Client: The target is a bacterial Plasmid pRiA4b Orf3-like domain-containing protein: MPARTSAASPAIYQLKVTLYDSKPPIWRRIQVPATVTLGQLHRILQVVMGWTDSHLHQFIVGDSYYGIPDPDWAREVKHEQRARLNQVAPQEKAKLIYEYDFGDDWLHDIVVEKIFPPEAGKHYPVCVKGKRACPPEDCGGIWGYASFLEAISDPSHPEHAEMLEWVGGAFDPEAFDVEEVNRQLALLR

The starting minibinder is: SRREREDALYKLFKKVKLYQKQKDALKAAGFKDKAAYAKLKMNVRKIIAKYGHLNEELREILEELLQ

Backbone model:
Amino acid sequence: MPARTSAASPAIYQLKVTLYDSKPPIWRRIQVPATVTLGQLHRILQVVMGWTDSHLHQFIVGDSYYGIPDPDWAREVKHEQRARLNQVAPQEKAKLIYEYDFGDDWLHDIVVEKIFPPEAGKHYPVCVKGKRACPPEDCGGIWGYASFLEAISDPSHPEHAEMLEWVGGAFDPEAFDVEEVNRQLALLR
Amino acid sequence: SRREREDALYKLFKKVKLYQKQKDALKAAGFKDKAAYAKLKMNVRKIIAKYGHLNEELREILEELLQ
Repeated sequence: MPARTSAASPAIYQLKVTLYDSKPPIWRRIQVPATVTLGQLHRILQVVMGWTDSHLHQFIVGDSYYGIPDPDWAREVKHEQRARLNQVAPQEKAKLIYEYDFGDDWLHDIVVEKIFPPEAGKHYPVCVKGKRACPPEDCGGIWGYASFLEAISDPSHPEHAEMLEWVGGAFDPEAFDVEEVNRQLALLR
Repeated sequence: SRREREDALYKLFKKVKLYQKQKDALKAAGFKDKAAYAKLKMNVRKIIAKYGHLNEELREILEELLQ
């Protein structure tokens, strides 16, 4: 059998991922197999956004929460490794929320833009486009990021030198390198 | 709202468990990694400030981690 059938190859979801309240928007457009678990999606999102996977996370889909269940807590949390993208978001325009870092509360709005058959010779997951750099890890959420940007952009700001040193000498809020992201996504295989 | 408060309490609970585990690991290593211990304490203070008002028992556990 030289050709793959639709039963052997899952559909592809194109997702638009936008960091909530980011202005201008920080976003990524990615294509992932429909059958990825939410645990796999978490790892994909970490790479495409530029996070370091150093904090807790969860997914919120309607009234349901997905992550790692805790037997010591009454709220039901469905196991992310047992939930697949096409089960929780079965159609175009479906929405998920991905929350990363329960202290800084980075919310990511995820929208299913289209669902289509895989293209021959193309590997998934893939990032097709994105804009703007991920905020620095631990910078204090969207509000802290705005304050960080004010500090590094104004040499007279009292924290200017400290914030630049903290972030490693320089930070370009407009930077996004889709080819580097795709090299990193290939390592998740 | 009630749902937002329940979610915040869940997050507080998860952070308490995470930081307890981190402190236990640091203690087992004799607190040799001073930078990691300092970072743990900074993160604990941040969570107390943000979520500590939601539950006295959980806040007290976090405060004990700073000792």

Consultant: All structures and outcomes here are computed rather than measured, with each swap's effect inferred from how a predicted interface is rated.

Client: The first round puts tryptophan in place of Tyr51, on the binder's second helix. What happens?

Consultant: Computed binding goes down. Tyr51 hydrogen-bonds to the target's Asp105 and the backbone of its Phe102, both in a loop. With tryptophan, the binder has no reliably predicted placement, so the new contacts are unknown. The larger ring, lacking a hydroxyl, probably cannot reproduce those bonds. The starting sequence remains the working design.

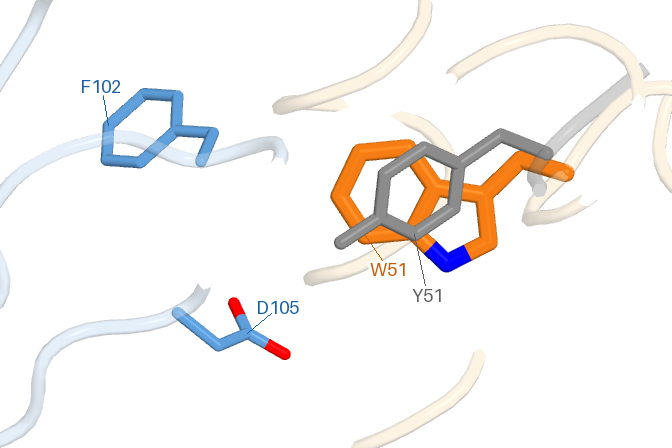
Tryptophan in place of Tyr51 near the target's Phe102 and Asp105, with the old side chain gray, the new one orange and target residues blue. Dashes in these pictures mark polar contacts in a single prediction; only those that persist from model to model count as bonds in the text.

Client: What about leucine in place of Lys11, on the first helix?

Consultant: That is expected to hurt badly. Lys11 forms salt bridges with the target's Glu99 and Asp105 while lying against Phe102. The leucine version cannot be positioned with any certainty, but a neutral side chain has no way to pair with those acids, which may be the cause. Lysine stays.

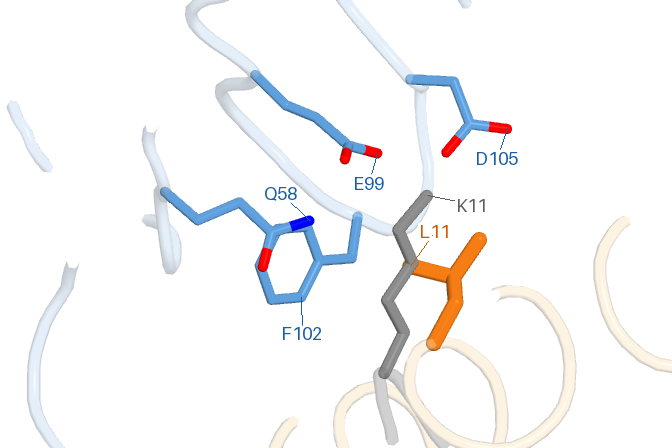
Leucine in place of Lys11, with the target's Gln58, Glu99, Phe102 and Asp105.

Client: And valine in place of Lys50, on the second helix?

Consultant: Computed binding drops. Lys50 makes a salt bridge with the target's Asp105 and a hydrogen bond to the backbone of Gly103. Valine leaves the binding arrangement uncertain. It is short, uncharged and a poor helix former, any of which could contribute. The working design is unchanged.

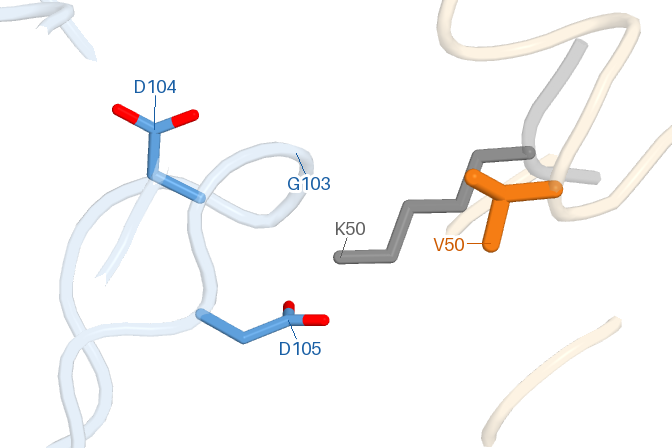
Valine in place of Lys50, beside the target's Gly103, Asp104 and Asp105.

Client: How does glutamate in place of Lys15 fare, on the first helix?

Consultant: Computed binding goes up sharply. Lys15 rests against the target's Leu56 and Phe102 and pairs with Asp101. Glutamate keeps the nonpolar contacts but gives up the salt bridge. Elsewhere, the binder's Arg3 settles against the target's Tyr65 and its Met42 against Asp138, while its Lys14 loses a salt bridge to Asp70.

These contacts do not readily explain so large a gain. One possibility is that an acid eases repulsion among the helix's many lysines. Glu15 joins the working design.

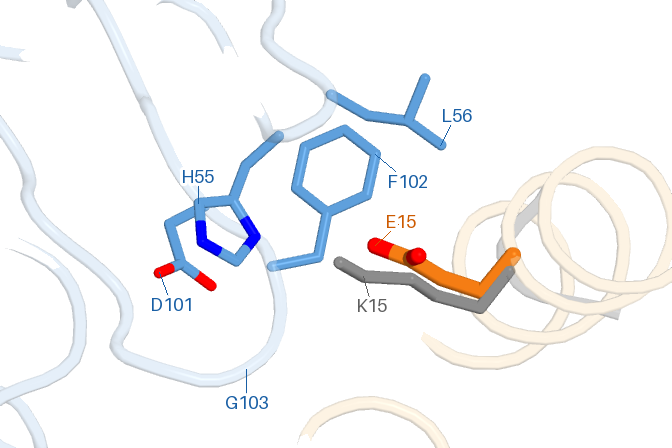
Glutamate in place of Lys15, among the target's His55, Leu56, Asp101, Phe102 and Gly103.

Client: With Glu15 in, what does arginine in place of Lys39 do?

Consultant: Computed binding holds about level. Lys39, on the second helix, forms a salt bridge with Asp138 in a target loop. Arginine touches that residue without the bridge, and the binder's Asp7 gains contact with the target's Tyr65. This charge pair seems dispensable, at least with arginine there. The swap is not kept.

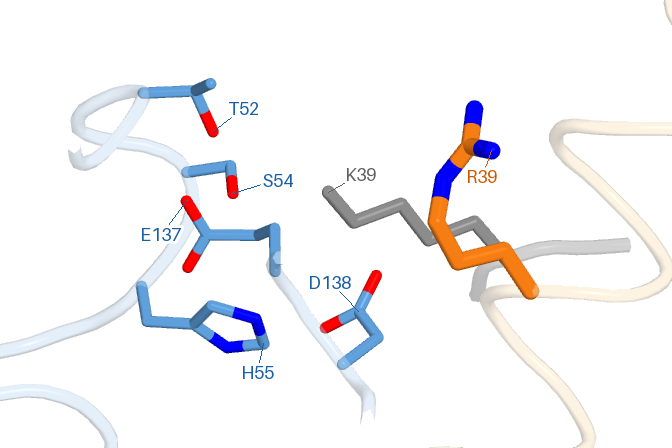
Arginine in place of Lys39, with the target's Thr52, Ser54, His55, Glu137 and Asp138.

Client: What about methionine in place of Lys14, on the first helix?

Consultant: It is expected to make little difference. In the working design, Lys14 hydrogen-bonds to the backbone of the target's Ile68. Methionine leans against Asp70 instead, and the binder's Glu6 comes into contact with the target's Arg75. Either the hydrogen bond is worth little or the new contacts offset its loss. Lys14 remains.

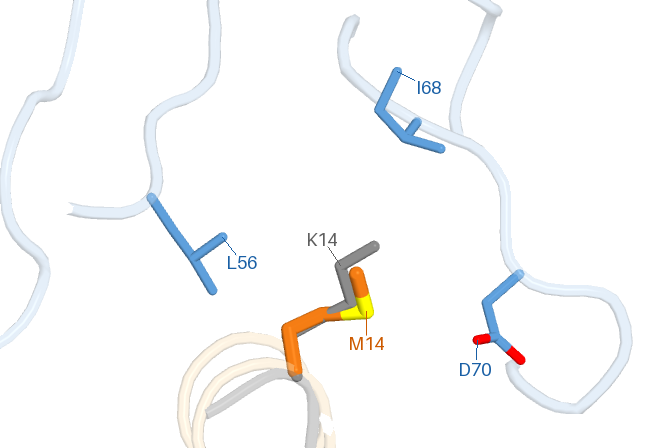
Methionine in place of Lys14, near the target's Leu56, Ile68 and Asp70.

Client: And tryptophan in place of Leu9, on the same helix?

Consultant: Computed binding hardly moves. Leucine and tryptophan both lie against Trp73 in a target loop, so the larger ring finds no new partner. The binder's Tyr51 also loses its hydrogen bond to the target's Phe102 backbone. With no net benefit, the working design keeps leucine.

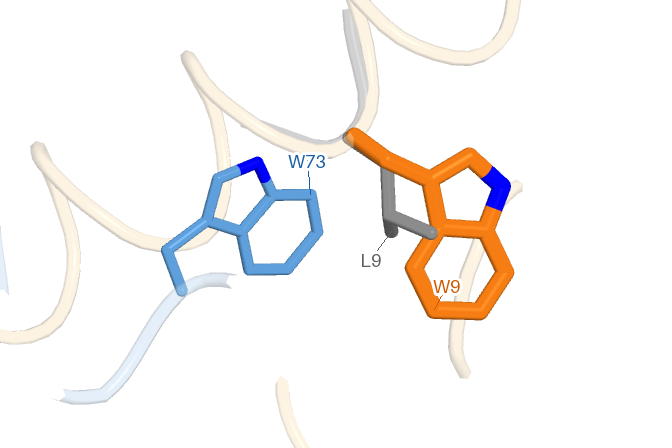
Tryptophan in place of Leu9, next to the target's Trp73.

Client: What comes of glutamine in place of Lys17, farther along that helix?

Consultant: The swap is expected neither to help nor to hurt. Lys17 forms salt bridges with the target's Asp70 and Asp72, whereas glutamine hydrogen-bonds to Asp70. Meanwhile, the binder's Lys14 leaves the target's Ile68 backbone to pair with Asp70, and its Glu6 meets Arg75. A neighboring lysine may therefore be covering for the missing charge. Lys17 is retained.

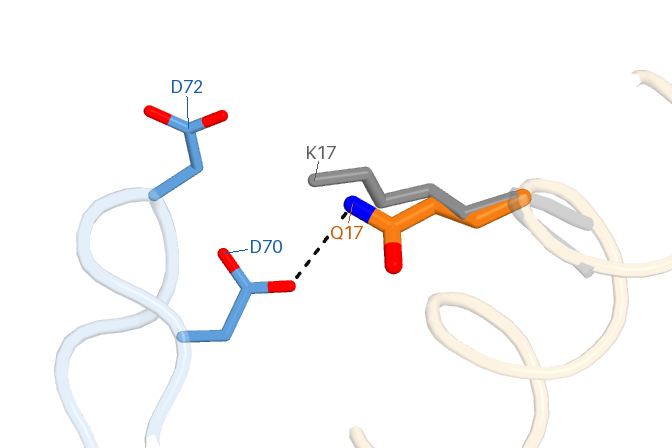
Glutamine in place of Lys17, with the target's Asp70 and Asp72.

Client: How about tyrosine in place of Asp7, early in the first helix?

Consultant: Computed binding falls steeply. Asp7 hydrogen-bonds to Gln58 on a target strand and pairs with Arg75, although it sits near the like-charged Glu99. Tyrosine keeps a bond to Gln58 and presses against Gln58, Tyr65, Trp73 and Arg75, but the salt bridge is gone and the binder shifts.

The binder's Arg3 loses its salt bridge to the target's Asp63 and its hold on Tyr65. Its Ile47 meets Gly103, and its Glu15 bonds to His55 but comes close to the acidic Asp101. The bulky ring seems to win local contact at the expense of the overall fit. Asp7 stays.

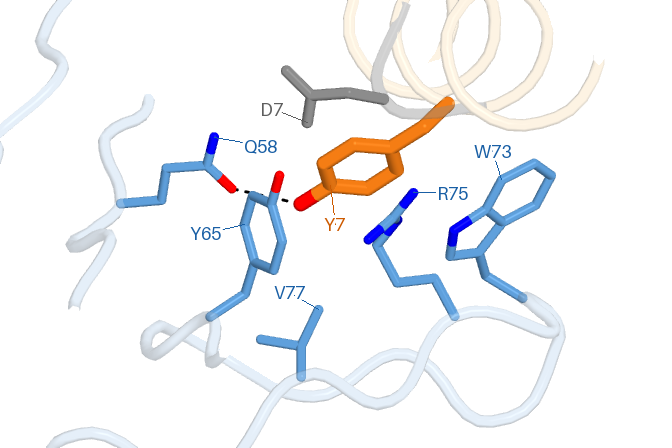
Tyrosine in place of Asp7, among the target's Gln58, Tyr65, Trp73, Arg75 and Val77.

Client: What if glycine goes in place of Leu9?

Consultant: Computed binding is much the same. Glycine only grazes the target's Trp73, where leucine rests against it, and the binder's Arg3 loses touch with the target's Tyr65. Since tryptophan is also neutral here, this side chain appears to contribute little. The working design is unaltered.

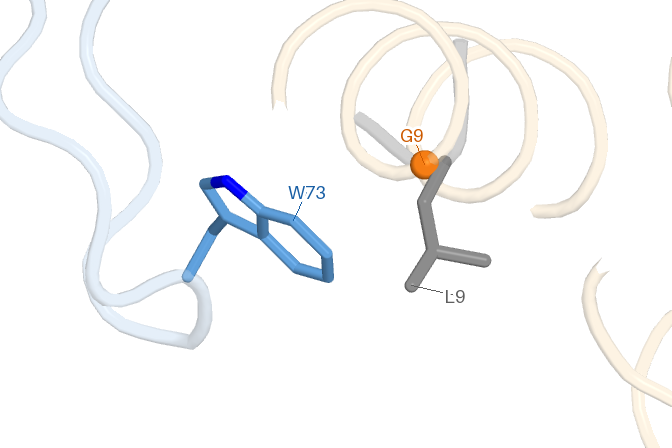
Glycine in place of Leu9, beside the target's Trp73.

Client: And arginine in place of Lys46, on the second helix?

Consultant: This is expected to hurt a great deal. Lys46 forms a salt bridge with the target's Asp104 and hydrogen-bonds to the backbone of Asp138, linking separate loops. Arginine keeps the backbone bond and touches Gly140, but loses Asp104. The charge is the same, so the site presumably depends on lysine's reach and compact tip. Lysine is kept.

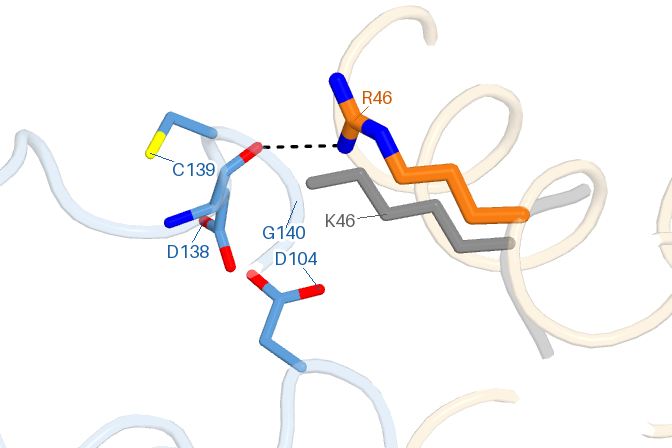
Arginine in place of Lys46, with the old binder overlaid on the new pose and the target's Asp104, Asp138, Cys139 and Gly140 shown.

Client: What does methionine in place of Phe13 do, on the first helix?

Consultant: Computed binding stays roughly where it is. Phe13 spreads across the target's Asp70, Asp72 and Trp73. Methionine reaches only Trp73, while the binder's Asp7 picks up contact with the target's Tyr65. A nonpolar contact with the tryptophan may be enough here. Phe13 remains.

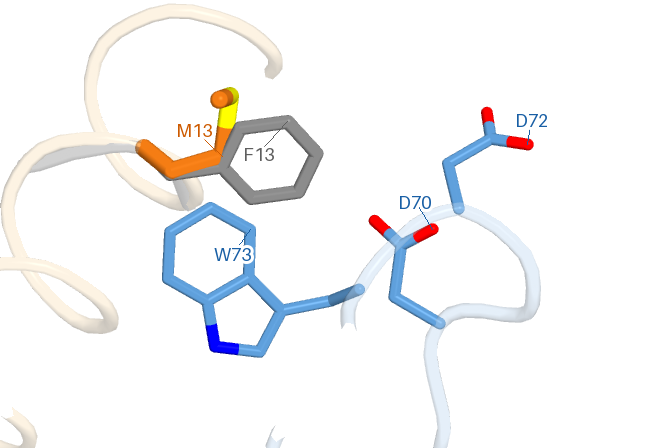
Methionine in place of Phe13, with the target's Asp70, Asp72 and Trp73.

Client: How does methionine in place of Lys11 turn out?

Consultant: Computed binding goes down by a wide margin. In the working design, Lys11 pairs with Glu99 on a target strand and lies along Phe102. Methionine preserves only the Phe102 contact. The binder's Asp7 also moves away from the target's Glu99 and switches its hydrogen bond from Gln58 to Tyr65. Taken with the leucine result, this suggests that the positive charge matters and a nonpolar chain cannot replace it. Lys11 stays.

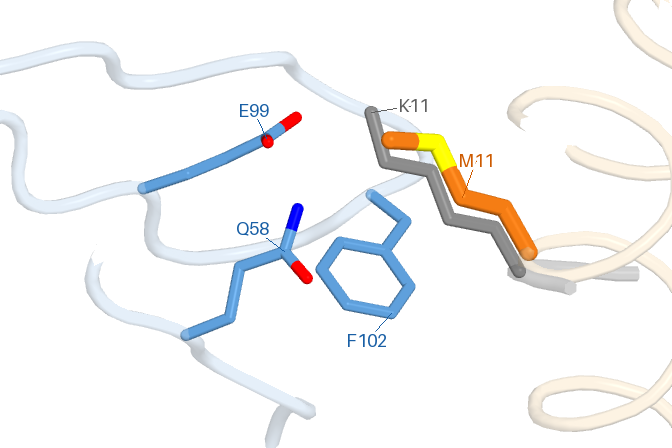
Methionine in place of Lys11, near the target's Gln58, Glu99 and Phe102.

Client: What about phenylalanine in place of Leu18, on the first helix?

Consultant: That is expected to help. Leu18 touches the target's Leu56, while phenylalanine covers both Leu56 and His55. The broader ring plausibly fits this loop surface better, enough to outweigh the binder's Arg3 losing contact with the target's Tyr65. Phe18 is carried into the working design alongside Glu15.

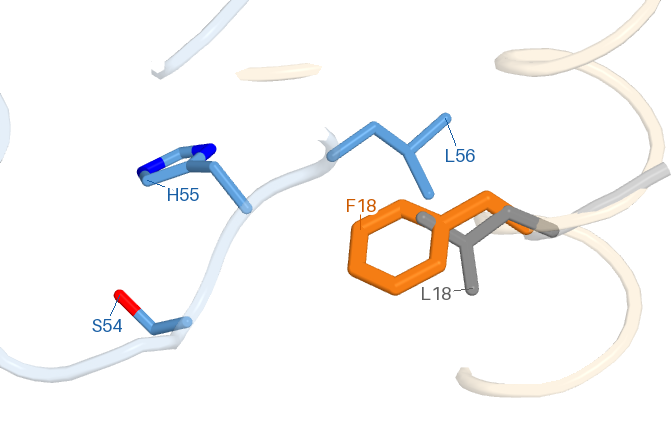
Phenylalanine in place of Leu18, with the target's Ser54, His55 and Leu56.

Client: And alanine in place of Lys46?

Consultant: Down goes computed binding. Lysine's salt bridge to the target's Asp104 and its bond to the Asp138 backbone vanish, and alanine makes no lasting contact. Both alanine and arginine lose Asp104, which points to that pairing as important, though it does not explain why arginine costs more. Lys46 stays.

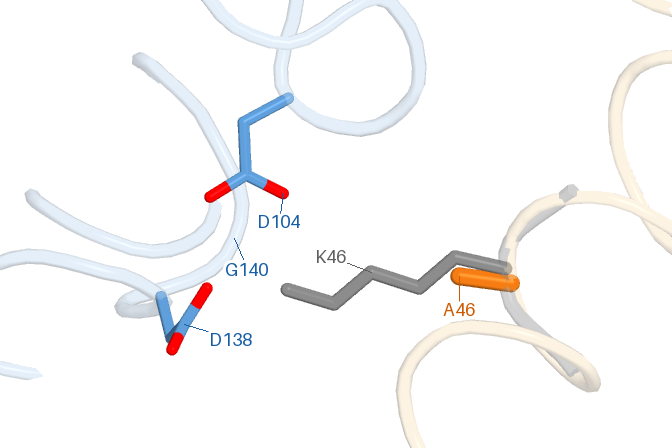
Alanine in place of Lys46, with the target's Asp104, Asp138 and Gly140.

Client: Which design comes out best overall?

Consultant: The one with glutamate in place of Lys15 and phenylalanine in place of Leu18. Its computed binding is far above the start's, and its interface is predicted with confidence.

Its sequence is: SRREREDALYKLFKEVKFYQKQKDALKAAGFKDKAAYAKLKMNVRKIIAKYGHLNEELREILEELLQ

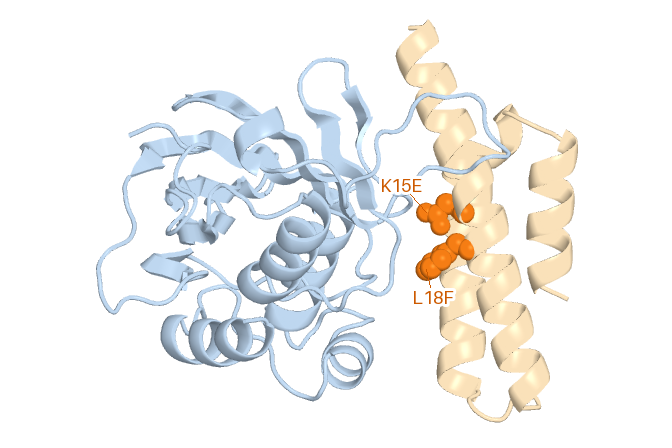
The final complex, with the target pale blue, the binder pale orange and the changed side chains, Glu15 and Phe18, as orange spheres.

Client: So what does this target want from a binder?

Consultant: The predictions favor lysines facing its acids: the binder's Lys11 toward Glu99, Lys46 toward Asp104 and Lys50 toward Asp105. They also favor Tyr51, bonding to the target's Phe102 backbone, and a small acid at binder position 7, meeting Gln58 and Arg75. More positive charge is not always preferred, since glutamate beats lysine at position 15. At position 18, an aromatic ring over the target's His55 and Leu56 is favored.

Binder positions 9, 13, 14, 17 and 39 tolerate the single swaps tried, without gain. The predictions argue against nonpolar replacements for Lys11, Lys46 or Lys50, against a bulky ring at position 7, and against even the seemingly mild changes to arginine at 46 and tryptophan at 51.